Student: The target is a TF-B3 domain-containing protein from Trifolium: MHVPPYFVGDLSDELDDLAYTHDDRFFDLSCEKTLNYFDVSSGYLLLPFDGFGEYAFHQTCTSIKLVDDCGNVWFCSLISVTFPCKHFKIGGQWSRLVAARRLTVGSVITFGAQPDANNETLYLILDP

The starting antibody Fv, with heavy (HC) and light (LC) chains each numbered sequentially, is: VH: QVQLVQSGAELKKPGASVKLSCKASGYTFTDFAVSWVKQATGQGLEWIGEIFPGINLVYYNEKFKGRATLTADKSTSTAYMELRSLRSEDSAVYFCARQLSAGRLDIWGTGTTVTVSS VL: DIQMTQSPSSLSASVGDRVTITCKASDHVFDDLAWYQQKPGQAPRLLISGASDLATGVPSRFSGSGTGKDYTLTISSLQPEDFATYYCQQSAGYTTTFGGGTKVEIK

Predicted starting complex, target first:
């Protein structure tokens, strides 16, 4: 009785190729949002100016990449809005991210950035 | 059947105001935005603004800010657009449209003609 | 505001022709680009959203392509009912803007 010296299809080797994990330092500045119907359905994600956007975004910035917790990159517009209050709208591929990750009303997302207003990327933790 | 029914034609003098209505049926009114679009005779399309009735959020084209007011009545599923201090260049057809997402206007009303003349 | 330059402003074509209409944006629109058809006396009708996503009930002869600032609507085989004016629309900027329109006429 002879056992082969190796397996074809070792499951652990296949799984190693797909792992992505955010660096914790991407979340030095963070914001948690529970998605409302607007965020899911309008094609825009709204983020607050106070406490997050004021430190995350340069006011002249018009684009942002979103990197989800699987490592997928989503190319988005970034719109600074002053009415009815200061906030930011994220458009572009946001609606595609919502569909691909099956986000719904009540989904909780944590956004990560650096507090230096030079972010070209936001990092997302998407709870199931 | 999803549809938007707009109010009838309006004839106004310069300096007056007009309030147009857009009644939605066949879908949950608070689920989508309503956009308003101007088209002067023989001209292209110009966005006025949009209202999100479910969260009572309104965005305006700067060109119309201060003269246009968008409102919605959730109990009657009706969006409104008021335009004040009318001028001759405000003569146009005004459309309302349901915004499916991110500027995607999938269902349109038939338009309301506004004529401003002295 | 992001300006949309649409070309040509008009064209004449025969039934069965391949028709191509272009829109150039003054800034990146991140595929937040839609195409509409409008016939005389009617409201616009959504054809394409998200640059390339065909709207419900729109025939497959319509297609959209492009990225960044440059976008194209193609009608692969023009039909008699395709006489209309076509508009592009961007929603990447604060102010939604439309192209100037392309009038498609049959020869």
């Amino acid at each position: 009785m002879h056992v082969p010296p190796y397996f074809v299809g070792d499951l652990s080797d296949e799984l190693d190729d797909l792992a992505y994990t955010h660096d914790d330092r991407f979340f030095d500045l963070s914001c948690e949002k529970t998605l409302n119907y607007f965020d899911v359905s309008s094609g825009y994600l709204l983020l607050p100016f106070d406490g997050f956007g004021e430190y995350a975004f340069h006011q002249t910035c018009t684009s942002i990449k979103l990197v989800d917790d699987c490592g997928n990159v989503w190319f988005c517009s970034l719109i600074s809005v002053t009415f009815p209050c200061k906030h930011f709208k994220i458009g572009g591929q946001w609606s595609r991210l919502v569909a691909a990750r099956r986000l719904t009303v009540g989904s909780v997302i944590t956004f990560g950035a650096q507090p230096d207003a030079n972010n070209e990327t936001l990092y997302l933790i998407l709870d199931p | 059947q999803v549809q938007l029914v707009q109010s009838g034609a309006e004839l106004k003098k310069p300096g007056a105001s007009v309030k147009l209505s857009c009644k939605a049926s066949g879908y949950t009114f608070t689920d989508f935005a309503v956009s308003w679009v101007k088209q002067a005779t023989g001209q292209g399309l110009e966005w006025i603004g949009e209202i999100f009735p479910g969260i009572n959020l309104v965005y305006y084209n700067e060109k119309f800010k201060g003269r246009a007011t968008l409102t919605a009545d959730k109990s009657t599923s009706t969006a409104y657009m008021e335009l004040r201090s009318l001028r001759s260049e405000d003569s146009a057809v005004y459309f309302c449209a349901r915004q499916l997402s991110a500027g995607r206007l999938d269902i349109w009303g038939t338009g309301t003609t506004v004529t401003v003349s002295s | 505001d992001i300006q949309m330059t649409q070309s040509p402003s008009s064209l004449s074509a025969s039934v069965g022709d391949r028709v191509t209409i272009t829109c150039k944006a003054s800034d990146h629109v991140f595929d937040d680009l839609a195409w509409y058809q409008q016939k005389p006396g009617q409201a616009p009708r959504l054809l394409i959203s998200g640059a390339s996503d065909l709207a419900t009930g729109v025939p497959s002869r319509f297609s959209g392509s492009g990225t960044g600032k440059d976008y194209t609507l193609t009608i692969s085989s023009l039909q008699p009912e395709d006489f209309a004016t076509y508009y592009c629309q961007q929603s990447a900027g604060y102010t939604t803007t439309f192209g100037g329109g392309t009038k498609v006429e049959i020869k």

Tutor: All the structures and binding effects here are computed predictions, not measurements.

Student: The first mutant has HC Y59W and LC F30T. HC Y59 lies against target V81, H87 and K89, hydrogen-bonding to H87, while LC F30 rests on target S63, C76 and S77. Would you expect these mutations to loosen the binder's hold?

Tutor: Yes, the predicted hold loosens greatly, so the starting design remains the parent. No reliable binding pose emerges. Either aromatic residue may be important, but their effects can't be separated.

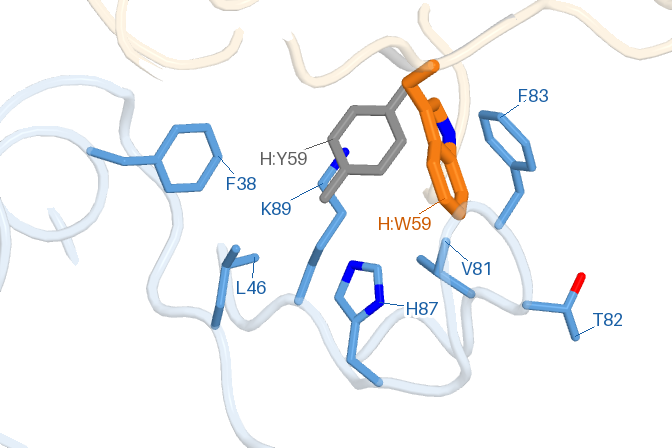
HC Y59W is overlaid on the parent's pose near target V81, H87 and K89, with the old side chain gray, the new one orange and target residues blue. Here and below, any dashes link polar atoms that lie close in one sampled model; the description keeps to bonds found in a majority of the models.

Student: HC L100 only grazes target S41, and LC F30 covers target S63, C76 and S77. Does HC L100T with LC F30I improve binding?

Tutor: No, predicted binding is far worse, and the parent stays. Again the binder can't be placed with confidence. Both mutants remove the LC F30 ring, which suggests it matters, though neither changes it alone.

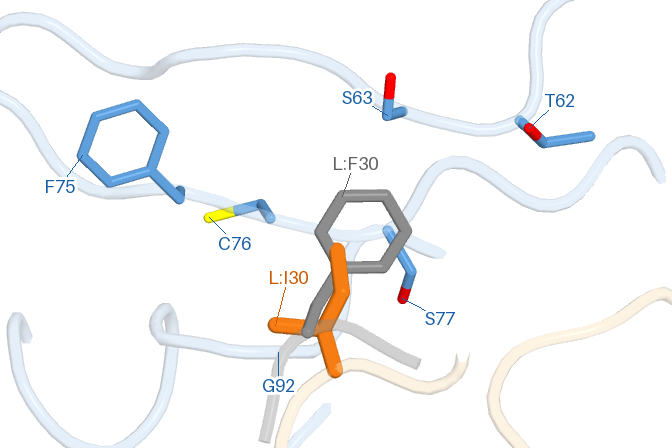
LC F30I is shown beside target S63, C76 and S77.

Student: HC L100 brushes target S41, and the LC S91 backbone hydrogen-bonds to target Y44. Good or bad for binding: HC L100F with LC S91G?

Tutor: Good, by prediction, and this becomes the parent. Both positions keep their contacts. Elsewhere, target S41 gains a hydrogen bond from the HC D31 backbone and packing from HC F32, while the target S42 backbone bonds to HC Q99 instead of HC A102. The loops may settle differently, but neither mutation can take sole credit.

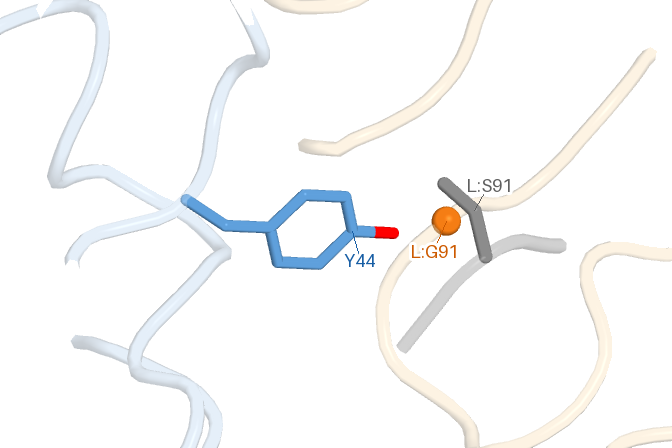
LC S91G is shown with target Y44.

Student: HC S101 scarcely reaches target S41. Is HC S101T a gain-of-affinity substitution?

Tutor: No, predicted affinity is about the same, so the parent keeps serine. The threonine forms a backbone-to-backbone hydrogen bond with target S41, but LC D32 loses its packing against target G92. These changes may cancel.

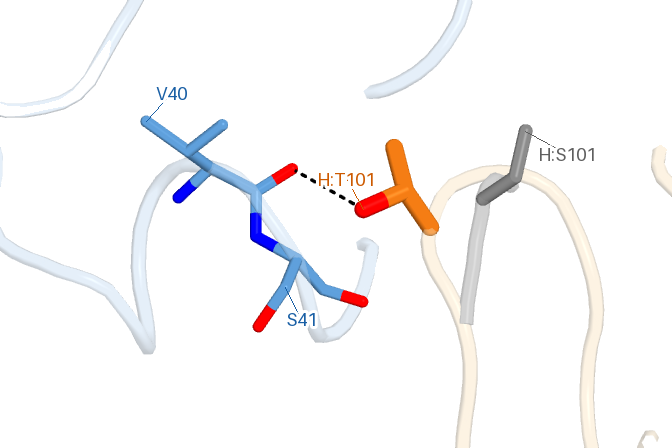
HC S101T is shown near target V40 and S41.

Student: HC R104 has no lasting contact with the target. Can you tell me how binding shifts, if at all, with HC R104A?

Tutor: It shifts upward in the predictions, giving a new parent. The alanine makes no stable contact either, but the HC A102 backbone gains hydrogen bonds to target Y44 and the S42 backbone. Packing is lost between HC F32 and target S41, HC Q99 and target S42, and LC F30 and target F75. Removing a long, charged side chain may let CDR-H3 sit better.

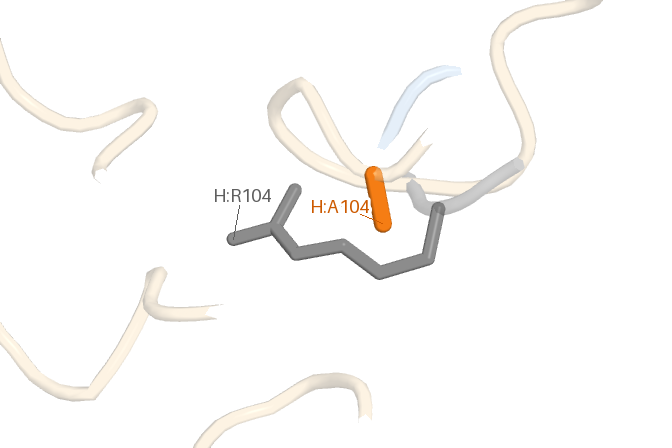
HC R104A is shown with no target residue near enough to draw.

Student: HC S101 now skims target S41, S42, G43 and S95, and LC T96 has no consistent target partner. Would HC S101T with LC T96W be a step backward?

Tutor: No, it is a predicted step forward, and both mutations enter the parent. HC T101 keeps the same faint contacts, while LC W96 packs against target Y44. Since HC S101T alone is neutral in an earlier parent, the likelier contributor is tryptophan, whose broad ring reaches the tyrosine.

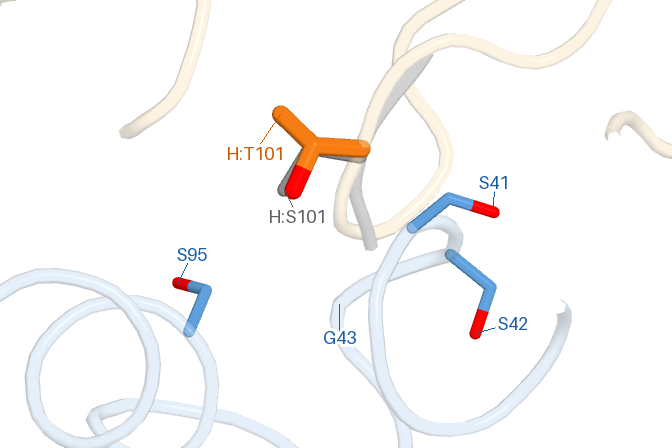
HC S101T is shown with target S41, S42, G43 and S95.

Student: HC F52 leans on target Y37 and F38, and LC G93 grazes target I79. Would you expect HC F52W with LC G93N to loosen the hold?

Tutor: No, the modelled hold is essentially unchanged, and the parent stays. HC W52 meets target F38, S42 and L46, while LC N93 still only grazes target I79. HC A102 gains packing against target G43 and Y44, and LC W96 hydrogen-bonds to that tyrosine. The contacts don't explain why these additions bring no benefit.

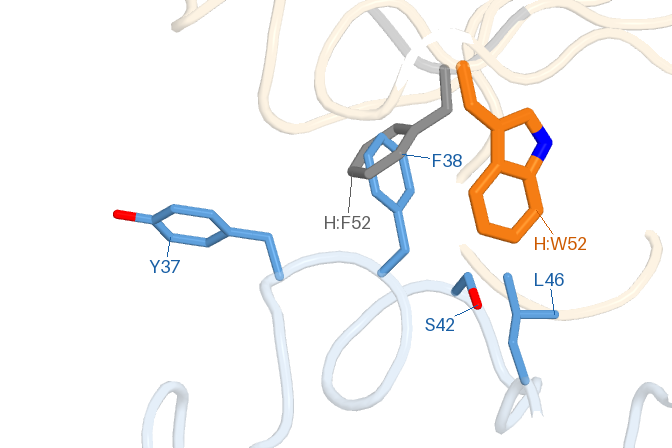
HC F52W is shown among target Y37, F38, S42 and L46.

Student: HC F52 contacts target Y37 and F38, and LC D32 hydrogen-bonds to the target G92 backbone. Does HC F52M with LC D32I improve binding?

Tutor: No, it makes computed binding much worse, so neither is kept. HC M52 retains only target F38. LC I32 presses against target Y44, G91 and G92 but loses the hydrogen bond. Leaving a polar backbone group without its partner may be costly, though the lost HC ring could contribute.

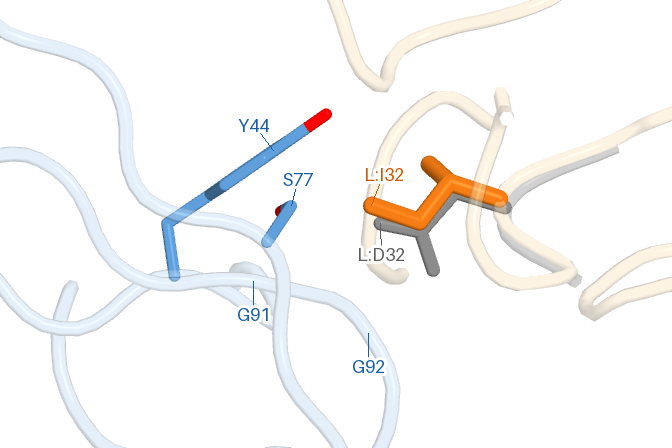
LC D32I is shown near target Y44, G91 and G92.

Student: LC F30 sits on target S63, C76 and S77, and LC G93 just reaches target I79. Good or bad for binding: LC F30Y with LC G93E?

Tutor: Very bad, the predictions say, and the parent stands. Both positions keep their contacts, and LC Y94 even gains packing and a hydrogen bond with target K89, so contacts don't account for the drop. Perhaps the added hydroxyl, or a charge beside nonpolar target I79, is poorly accommodated.

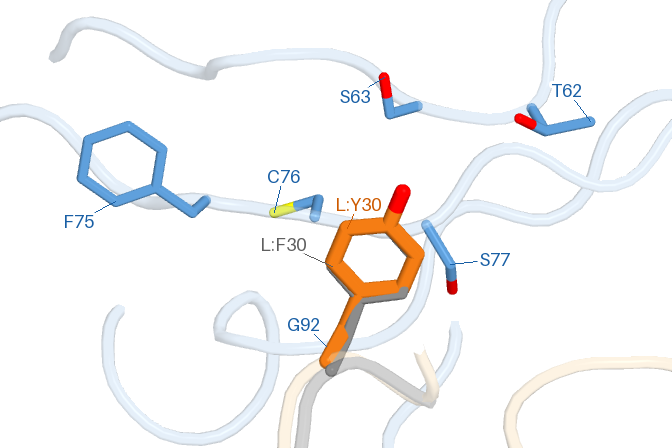
LC F30Y is shown against target S63, C76 and S77.

Student: HC D31 rests against target Y37, and its backbone hydrogen-bonds to target S41. Is HC D31Y a gain-of-affinity substitution?

Tutor: No, expected affinity hardly changes, and aspartate stays. The tyrosine keeps those contacts and adds a hydrogen bond to target Y37, which may be worth little more than the bonds to water it replaces.

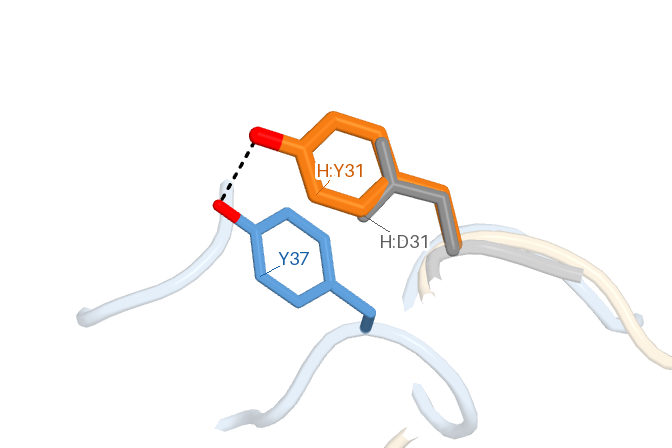
HC D31Y is shown beside target Y37.

Student: HC D31 contacts target Y37 and S41, and LC D32 bonds to the target G92 backbone. How does binding shift, if at all, with HC D31L and LC D32E?

Tutor: Predicted binding shifts sharply downward, so the parent is retained. HC L31 preserves the old contacts. LC E32 keeps its bond, adds one to target S77, and packs against target G91 and G92. The contacts give no clear cause. The longer acid may crowd this spot, but the leucine can't be excluded.

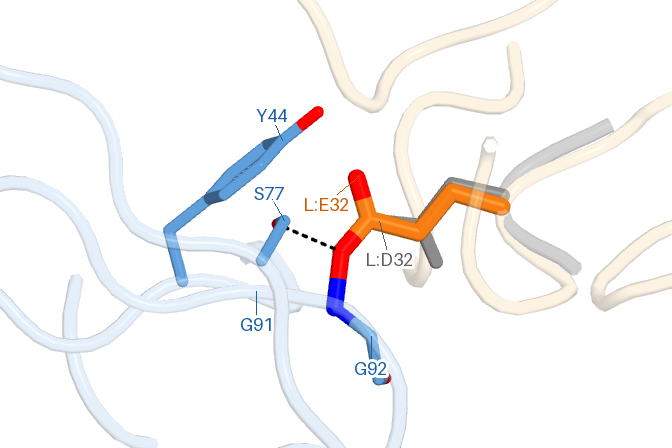
LC D32E is shown with target S77, G91 and G92.

Student: HC E50 lightly touches target F38 and K89, while HC Y59 lies across target V81, H87 and K89 and bonds to H87. Would HC E50L with HC Y59Q be a step backward?

Tutor: Yes, modelled binding worsens greatly, and both are dropped. HC L50 has no persistent contact, HC Q59 offers only a hydrogen bond to target K89, and HC L57 leaves target P84. Losing the ring's packing, an acid near the lysine, or both could explain it.

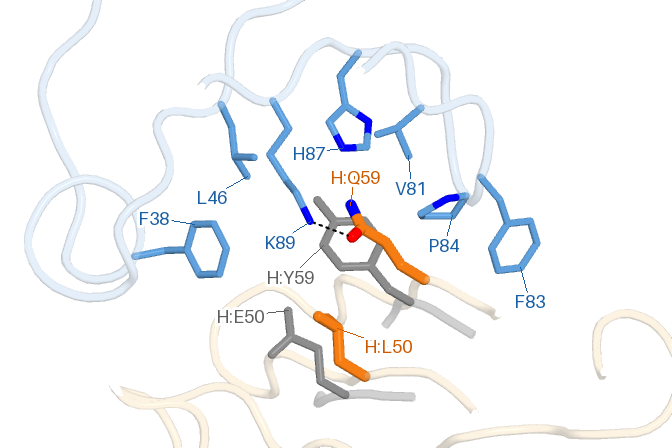
HC Y59Q and HC E50L are shown near target F38, V81, H87 and K89.

Student: HC Y59 has those same partners, and LC D53 forms a salt bridge with target R96. Would you expect HC Y59S with LC D53Q to loosen the hold?

Tutor: Yes, it is predicted to loosen a great deal, and the parent stays. Neither new residue holds a target contact. Target R96 also loses its bond to the LC G50 backbone, though it gains a salt bridge with LC D31. That replacement apparently can't offset the combined losses.

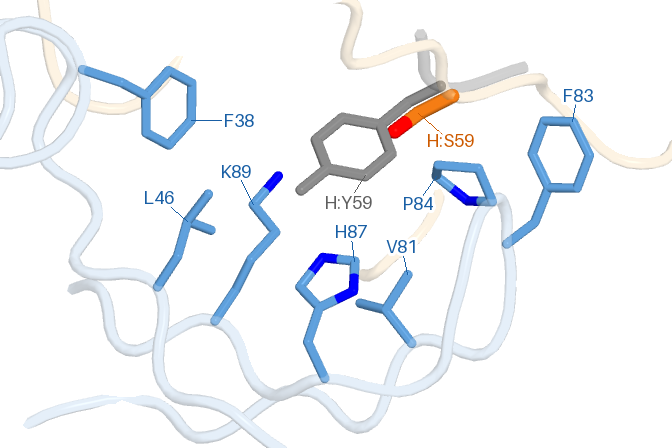
HC Y59S is shown facing target V81, H87 and K89.

Student: LC G93 makes only glancing contact with target I79. Does LC G93F alone improve binding?

Tutor: No, it makes predicted binding worse, so glycine stays. The ring still only brushes target I79. It may add bulk without useful packing, or the loop may need glycine's backbone freedom.

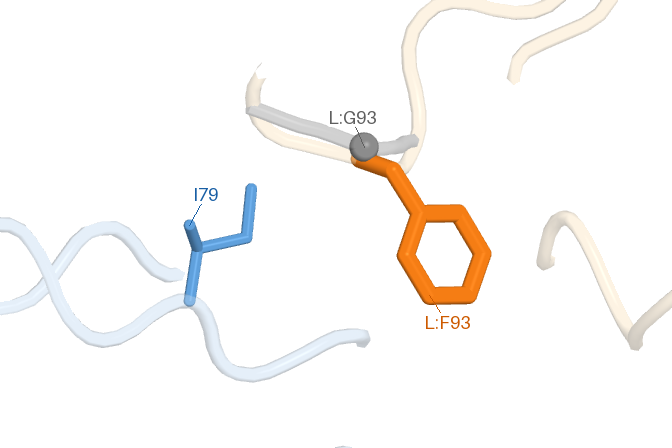
LC G93F is shown next to target I79.

Student: HC F52 packs against target Y37 and F38, and LC Y94 against target V81. Good or bad for binding: HC F52V with LC Y94L?

Tutor: Good, as computed, and this mutant becomes the parent. HC V52 keeps only target F38, while LC L94 meets both target I79 and V81. Leucine plausibly suits that aliphatic patch better than tyrosine does, but the gain belongs to the pair.

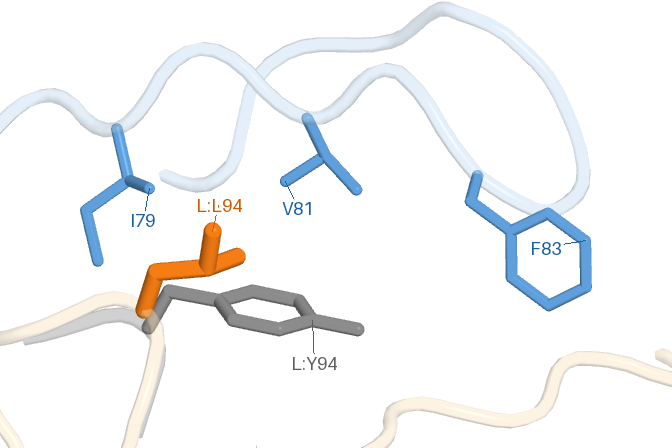
LC Y94L is shown with target I79, V81 and F83.

Student: HC T101 skims target S41, S42, G43 and S95, and the LC G50 backbone hydrogen-bonds to target R96. Is HC T101P with LC G50E a gain-of-affinity change?

Tutor: No, it reduces predicted affinity and isn't kept. LC E50 retains the backbone bond, adding packing and a salt bridge with target R96 and a hydrogen bond to target S95. HC E50 also gains a salt bridge with target K89. However, HC P101 skims only target S41 and S42, and backbone bonds vanish from HC A102 to target S42 and from HC G103 to target Y44. Proline may distort CDR-H3 enough to outweigh the gains, though its effect isn't isolated.

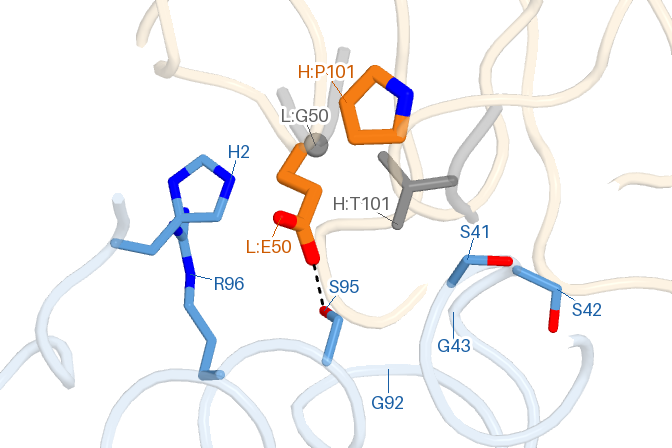
LC G50E and HC T101P are shown near target S41, S42, S95 and R96.

Student: HC D31 rests on target Y37, and HC Y59 on target V81, H87 and K89, with its bond to H87. How does binding shift, if at all, with HC D31P and HC Y59W?

Tutor: It shifts downward in the predictions, and the parent stands. HC P31 still meets target Y37. HC W59 keeps the bond to target H87 but now packs against target F38, L46 and K89, and HC Q99 loses packing with target S42. The larger ring may fit less well, or proline may constrain CDR-H1.

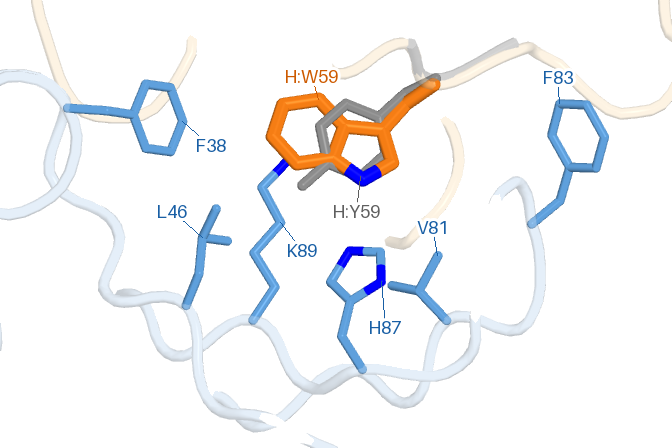
HC Y59W is shown among target F38, L46, H87 and K89.

Student: Which design is best overall?

Tutor: The one carrying HC F52V, L100F, S101T and R104A with LC S91G, Y94L and T96W. Its interface is confidently modelled, and its predicted binding is far better than the starting design's: VH: QVQLVQSGAELKKPGASVKLSCKASGYTFTDFAVSWVKQATGQGLEWIGEIVPGINLVYYNEKFKGRATLTADKSTSTAYMELRSLRSEDSAVYFCARQFTAGALDIWGTGTTVTVSS VL: DIQMTQSPSSLSASVGDRVTITCKASDHVFDDLAWYQQKPGQAPRLLISGASDLATGVPSRFSGSGTGKDYTLTISSLQPEDFATYYCQQGAGLTWTFGGGTKVEIK

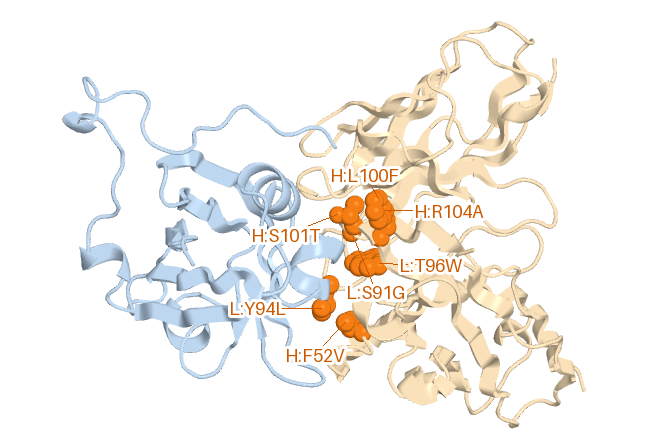
The whole final complex is shown with the target pale blue, the binder pale orange and side chains that differ from the start as orange spheres.

Student: What does this target want from a binder?

Tutor: The predictions favor aromatic rings in particular places: tyrosine at HC 59 against target V81, H87 and K89, phenylalanine at LC 30 against target S63, C76 and S77, and tryptophan at LC 96 against target Y44. Aliphatic side chains serve elsewhere, with HC V52 and I55 on target F38, and LC L94 on target I79 and V81.

They also favor short acids, LC D32 for the target G92 backbone and LC D53 for target R96, along with a CDR-H3 backbone that can bond to target S42 and Y44. Small residues are preferred at HC 104 and LC 93.

They argue against replacing HC Y59, LC F30 or LC D32, even with similar residues, and possibly against proline at HC 101, though these warnings all come from paired mutations. Avoid adding contacts at the expense of that packing and those backbone bonds, since extra contacts alone often fail to improve predicted binding.